Side-chain variants of a minibinder against a Mucilaginibacter DUF4468 protein

The target was a DUF4468 domain-containing protein from Mucilaginibacter.

Target sequence: MKFLFLSLLFLTSSPLSTRTNNRFLPAIAPPDSILAKLKASKAAIDKYVAQHPKNLIVLVKVPGKKNLVRVINEKWPDEIEYTYNIMIGQPGKVIFIDQIPYSESGDWFIEYKHYFDERGNTFAFSKEESIFDDSVKGGIVRTTLLKYFDAGFKNISQVDKLTDKDGNEIKKNKNNFNFREYKYAIYKSVKDCLDGYYINYSQLKLPL

Starting binder sequence: MSMIEEQIEEAKKLVLEGDYKEASILLDQLFRYLKKRGMDDELKELKDYVEEIGDKDQLWQVRSMFR

Computed backbone of the complex, before any changes:
Amino acid sequence: MKFLFLSLLFLTSSPLSTRTNNRFLPAIAPPDSILAKLKASKAAIDKYVAQHPKNLIVLVKVPGKKNLVRVINEKWPDEIEYTYNIMIGQPGKVIFIDQIPYSESGDWFIEYKHYFDERGNTFAFSKEESIFDDSVKGGIVRTTLLKYFDAGFKNISQVDKLTDKDGNEIKKNKNNFNFREYKYAIYKSVKDCLDGYYINYSQLKLPL
Amino acid sequence: MSMIEEQIEEAKKLVLEGDYKEASILLDQLFRYLKKRGMDDELKELKDYVEEIGDKDQLWQVRSMFR
Repeated sequence: MKFLFLSLLFLTSSPLSTRTNNRFLPAIAPPDSILAKLKASKAAIDKYVAQHPKNLIVLVKVPGKKNLVRVINEKWPDEIEYTYNIMIGQPGKVIFIDQIPYSESGDWFIEYKHYFDERGNTFAFSKEESIFDDSVKGGIVRTTLLKYFDAGFKNISQVDKLTDKDGNEIKKNKNNFNFREYKYAIYKSVKDCLDGYYINYSQLKLPL
Repeated sequence: MSMIEEQIEEAKKLVLEGDYKEASILLDQLFRYLKKRGMDDELKELKDYVEEIGDKDQLWQVRSMFR
């Protein structure tokens, strides 16, 4: 996609008074500077999760059970529909939720990842799917959808890639590959995400 | 080398490089793939390898999927 020319708009703000405070302020940062901050925030969360895997709260959806089951001491249930990996950052602040559907066949893997800011707003979402496919170099085809959102939950950047396992672009249509067509939701907030996944706040020991 | 053998070697490489998230994803896929298809020799090799990893707690997604 080609960059659109962005017009720099100069906004003045005046308090409600008889005096004017018409100092020029660059009130609008270019979208790229906002996006750069969001990318840095996602990278920091990814790094924190990678460095602290033992701190993940692991919940699983078991067929036929109403409530999610927390995995403690590697005691996994026999049947699983979904695994939820949840990271708490600051006290009481969920920063990351990773939903992973169960793949019995093993030849596909999907993650749906939500990233939350300090206000509980979703600022990034990714879907990544990997499948075994012996027609491509390295035997794995990966599709990645990555979205960034502003404070109003407007999609301000999207990446949609089809690659081999090393990140090299594959010049074929992804419909040539056996990717899953599961429905999924992108939630605007941590509250909506927890509610949508039926994650009980008490299992996370969060203040109500 | 078969495609699956290549993926097993790639998973081992990722562990050695400390890329535990990607190793965990690939190991989880391989474990399920091998189990579903009754590839018992390869499955045993993979299980034995995972037990030999000195800090297997770093394999957070493999732990969630090993069954």

Nothing was measured in a laboratory; all structures and effects were computed predictions.

The first design changed binder Gln29 to Trp in helix 2 and Arg63 to Tyr in helix 4, and was predicted to weaken binding greatly. Gln29 had rested against target Phe109 and Phe132, while Arg63 had formed a salt bridge with target Glu74. No reliable complex emerged, so crowding by the larger tryptophan was only a possible cause. The starting design remained the baseline.

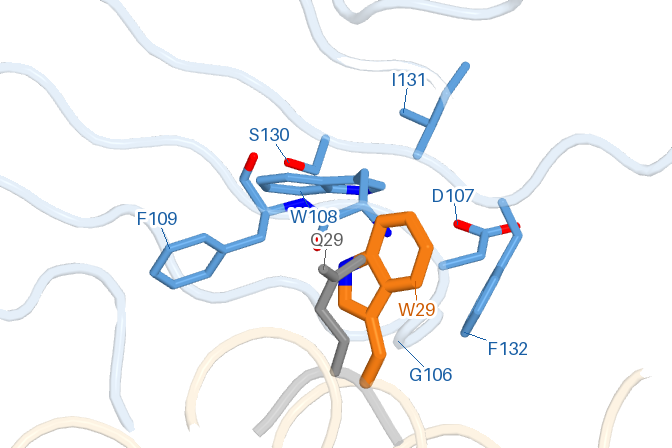
Binder Gln29 to Trp, with the old side chain in gray, the new one in orange, and target residues including Phe109 and Phe132 in blue. The close-ups each come from a single predicted structure, whose polar contacts are dashed; the discussion ignores those that don't recur across predictions.

Mutating loop residue Asp57 to Phe and Gln61 to Leu in helix 4 left predicted binding about the same. The binder lost a salt bridge to target Lys54, while the leucine settled against target Ile100 and Phe109. The hydrophobic gain may have offset the lost charge pair, and neither mutation was kept.

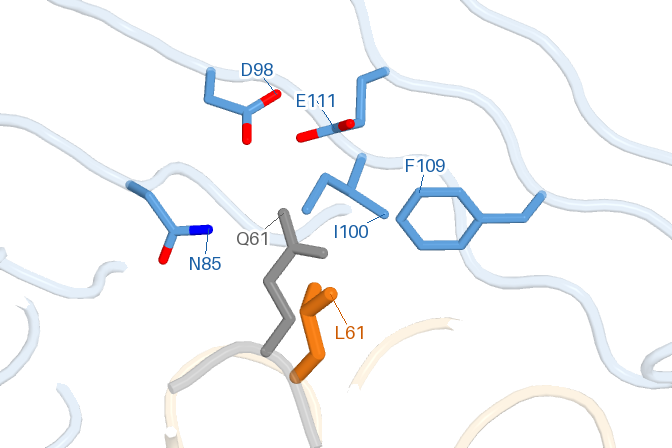
Binder Gln61 to Leu near target Asn85, Ile100 and Phe109.

Arg32 to Ser in helix 2, together with Arg63 to Leu, was predicted to weaken binding sharply. Arg32 had lain against target Tyr102 and hydrogen-bonded to it, whereas the short serine only grazed the adjoining target loop. Leucine gave up the salt bridge to target Glu74, so either loss could have been responsible.

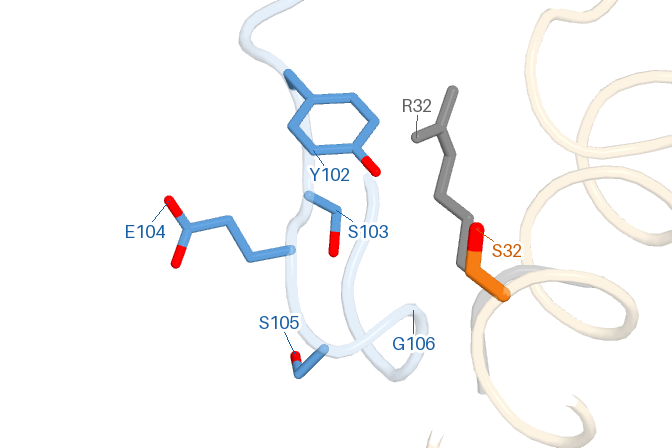
Binder Arg32 to Ser beside the target loop from Tyr102 to Gly106.

A design combining Leu26 to Tyr and Gln29 to Phe, both in helix 2, was predicted to bind far more weakly. Both original side chains had touched target Phe132. Two added rings may have overfilled that space, although the modelled placement was too uncertain to show it.

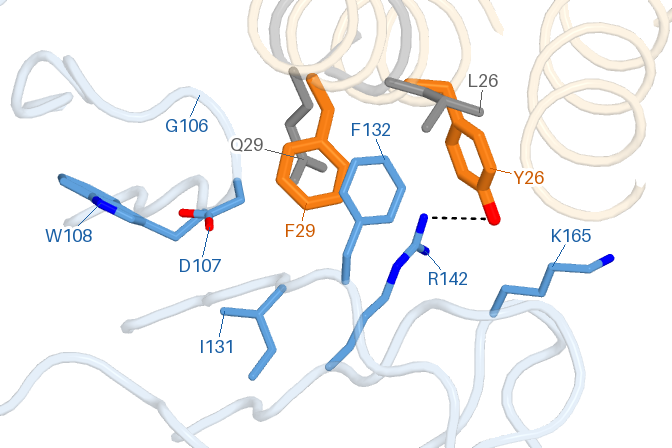
Binder Gln29 to Phe and Leu26 to Tyr near target Trp108, Phe132 and Arg142.

Gln58 to Arg in helix 4 and Arg67 to Met at the binder's C-terminus made no appreciable difference to predicted binding. Position 58 still only brushed target Pro53, and methionine lay against target Trp76 as arginine had. The baseline stayed in place.

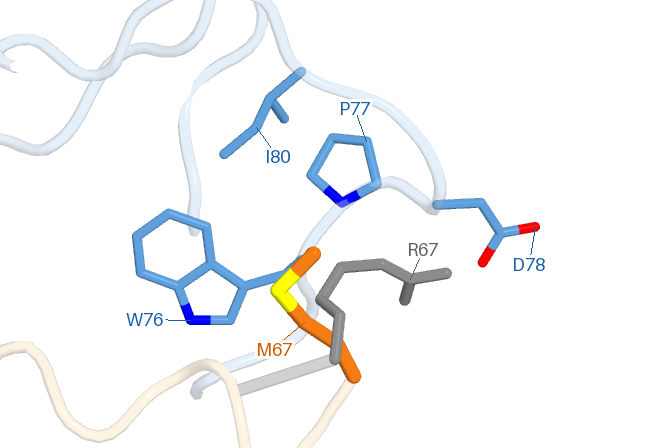
Binder Arg67 to Met near target Trp76, Asp78 and Ile80.

Changing Gln7 to Asp in helix 1 and Gln61 to Trp weakened predicted binding severely. Gln7 had hydrogen-bonded to the backbone of target Gly138 and leaned on target Ile140; the shorter aspartate, ordinarily no hydrogen-bond donor, scarcely reached either. Tryptophan met target Ile100 and Phe109, as the tolerated leucine had. That cast suspicion on position 7, without excluding a cost from the bulky ring.

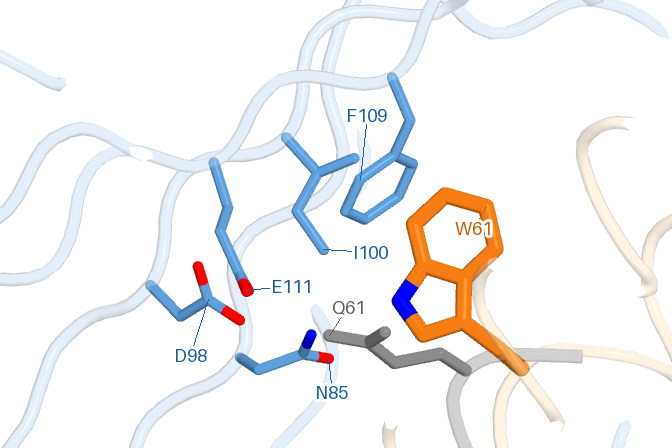
Binder Gln61 to Trp near target Asn85, Ile100 and Phe109.

Met3 to Lys in helix 1 and Ile25 to Asn in helix 2 were together predicted to weaken binding greatly. Lysine kept the contact with target Gly139, and asparagine stayed against target Phe109 while adding a hydrogen bond to target Glu111. Nearby, however, binder Glu22 lost its salt bridge to target Arg142 and approached the like-charged Glu111, and binder Leu26 left target Phe132. A polar residue at position 25 may have unsettled the seating of the helix.

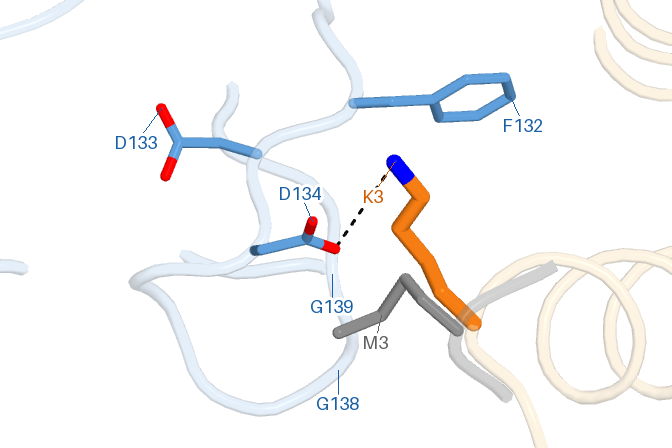
Binder Met3 to Lys near target Asp134, Gly138 and Gly139.

A large loss in binding was predicted for Leu26 to Ala with Arg32 to Trp. The pair removed side chains that had engaged target Phe132 and Tyr102, respectively. The binder could not be placed with confidence, leaving no new contacts to explain the result.

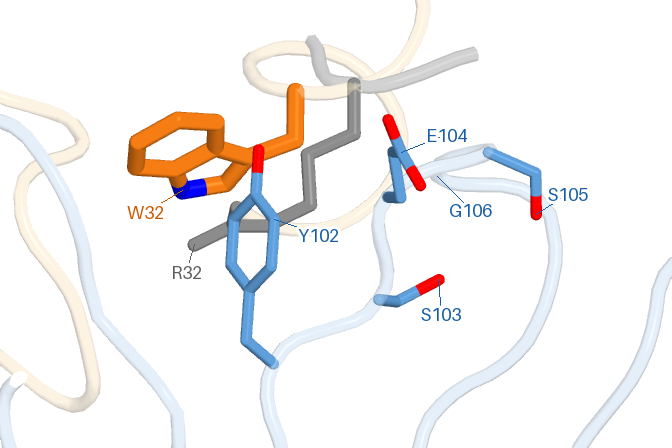
Binder Arg32 to Trp beside target Tyr102, Ser103 and Glu104.

Gln29 to Met with Arg63 to Leu was predicted to strengthen binding, and this design became the baseline. Methionine retained the contacts with target Phe109 and Phe132 and also reached target Asp107, Trp108, Ser130 and Ile131. Binder Gln7 gained contact with target Phe132, while Leu63 surrendered the salt bridge to target Glu74. A flexible, nonpolar chain plausibly fitted this aromatic patch better than an amide or a rigid ring, though neither mutation was tested alone.

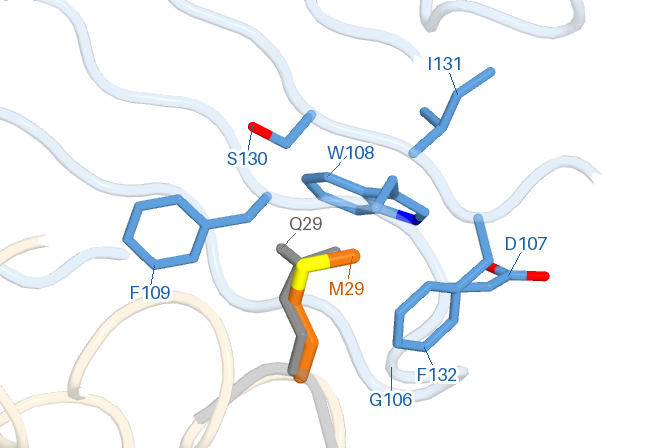
Binder Gln29 to Met among target Trp108, Phe109, Ile131 and Phe132.

On the new baseline, Arg32 to Gly with Arg67 to Met was predicted to weaken binding drastically. Glycine abandoned target Tyr102 and Ser103, and binder Lys36 lost its salt bridge to target Glu104. Met67 stayed on target Trp76, exchanging a salt bridge with target Asp78 for contact with target Ile80. Because Met67 had been tolerated earlier, glycine, which also tends to destabilize helices, was the likelier cause.

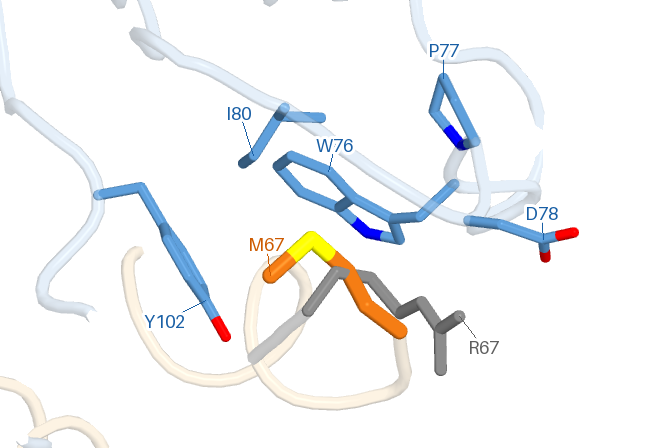
Binder Arg67 to Met near target Trp76, Asp78, Ile80 and Tyr102.

Predicted binding weakened with Arg32 to Asn and Arg67 to Leu. Asparagine only skimmed target Tyr102 and Ser103, and leucine found no lasting partner in place of target Trp76 and Asp78. Salt bridges to target Glu104 and Glu111 also disappeared. As with serine, a short polar group seemed unable to replace the reach of Arg32.

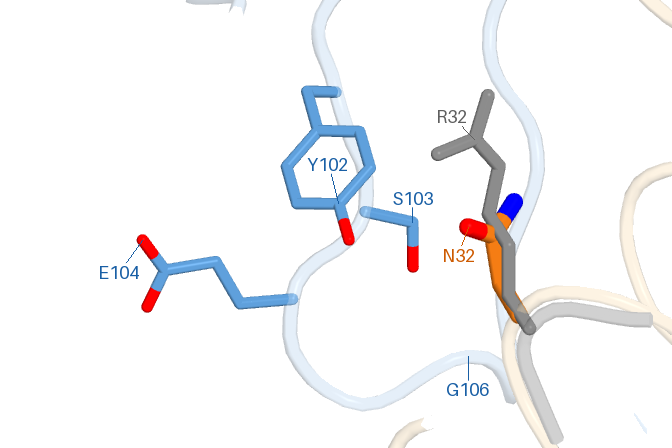
Binder Arg32 to Asn beside target Tyr102, Ser103 and Gly106.

Leu26 to Gln, paired with Tyr49 to Phe in helix 3, was predicted to strengthen binding, and both mutations joined the baseline. Position 26 switched from target Phe132 to target Ile140, which binder Met29 now reached too, and binder Gln58 gained a hydrogen bond to the backbone of target Ala50. Binder Lys21 lost its salt bridge to target Glu111. Position 49 had no persistent target contact before or after, so any contribution from it was presumably indirect.

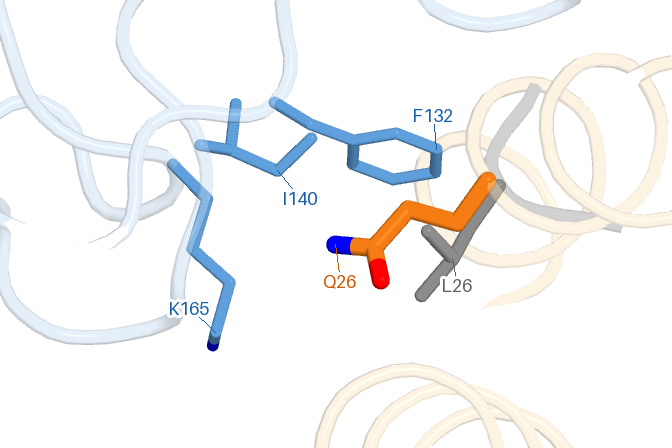
Binder Leu26 to Gln near target Phe132, Ile140 and Lys165.

Against this baseline, Gln7 to Met with Leu30 to Trp in helix 2 was predicted to weaken binding greatly. Methionine lost the glutamine's hydrogen bond to target Gly138 and its contacts with target Phe132 and Gly139. Tryptophan touched Phe132 as leucine had, but binder Met29 parted from target Ile140 and binder Trp60 from target Trp76. The missing amide, the added bulk or both may have shifted the binder.

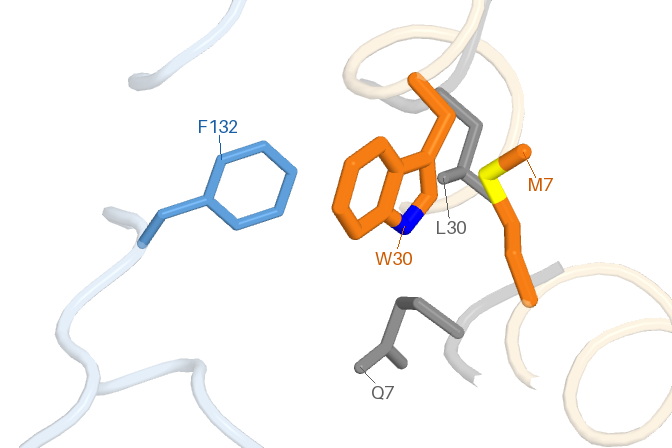
Binder Gln7 to Met and Leu30 to Trp near target Phe132, with the old binder overlaid on the new pose.

Leu14 to Ala in helix 1 and Gln58 to Phe left predicted binding essentially unchanged and were not retained. Leu14 had made only glancing contact with target Lys165, and alanine made no stable contact. Phenylalanine replaced the hydrogen bond to target Ala50 with packing against that residue and target Pro53, apparently an even trade.

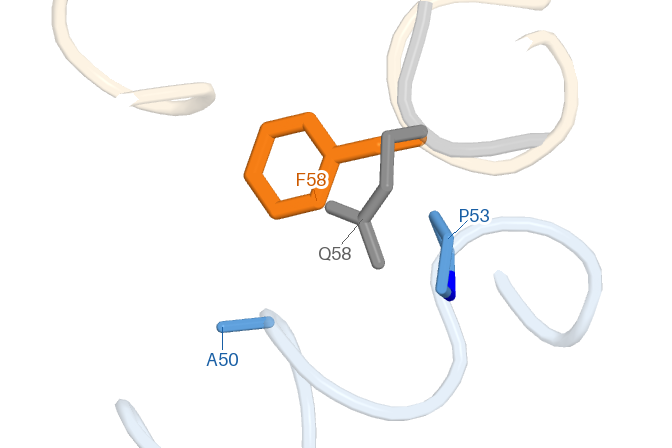
Binder Gln58 to Phe beside target Ala50 and Pro53.

Weaker binding was predicted for Gln7 to Val with Asp57 to Tyr. Valine still touched target Phe132, but its side chain could not hydrogen-bond to target Gly138, and tyrosine lost contact with target Lys54. An aromatic residue at position 57 had been tolerated earlier, which again suggested a cost at position 7.

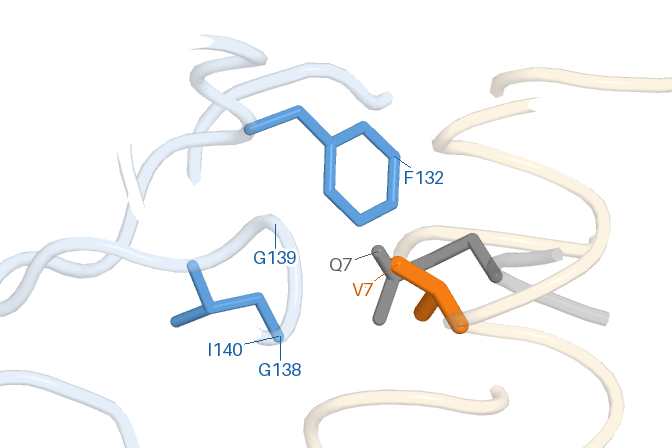
Binder Gln7 to Val near target Phe132, Gly138 and Gly139.

Mutating Glu22 to Gln in helix 2 and Asp57 to Ser was predicted to weaken binding sharply. The salt bridge to target Arg142 became a hydrogen bond, while serine preserved contact with target Lys54. The lost charge pair was a plausible cause, although contacts from binder Met29 to target Ile140 and binder Gln58 to target Ala50 also vanished.

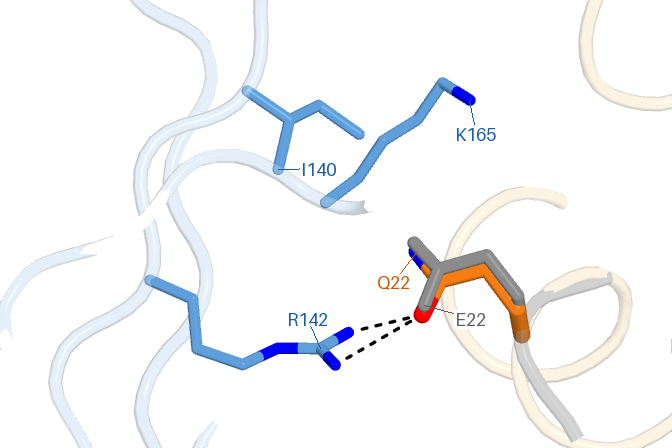
Binder Glu22 to Gln near target Ile140, Arg142 and Lys165.

The best design overall carried Leu26 to Gln, Gln29 to Met, Tyr49 to Phe and Arg63 to Leu. Its interface was modelled with confidence, and it was predicted to bind far more strongly than the start.

Final binder sequence: MSMIEEQIEEAKKLVLEGDYKEASIQLDMLFRYLKKRGMDDELKELKDFVEEIGDKDQLWQVLSMFR

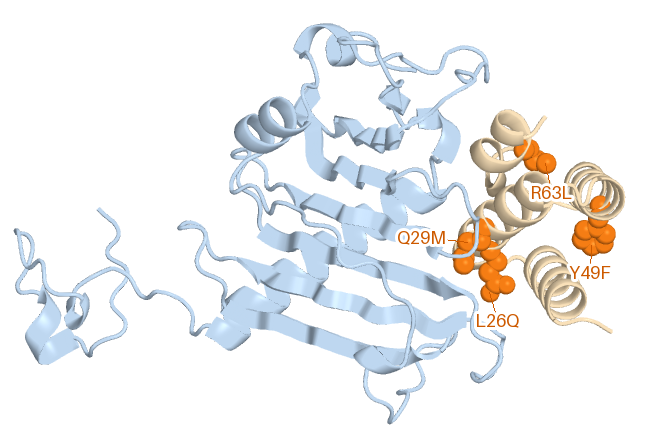
The final complex, with the target in pale blue, the binder in pale orange and the side chains that differ from the start as orange spheres.

For this target, the predictions favored a flexible, nonpolar Met29 against target Phe109 and Phe132, flanked by binder Ile25 and Leu30, with Gln26 beside target Ile140. Around that core they favored an amide at binder position 7 for the backbone of target Gly138, an acid at 22 for target Arg142, and a long arginine at 32 for target Tyr102. Binder Trp60 occupied a second patch around target Pro53 and Trp76, near which binder position 58 tolerated substitution and Arg63 was dispensable. Since mutations came in pairs, the cautions were inferences: avoid aromatic rings at binder positions 26, 29 and 30, a polar residue at 25, and replacement of Gln7, Glu22 or Arg32.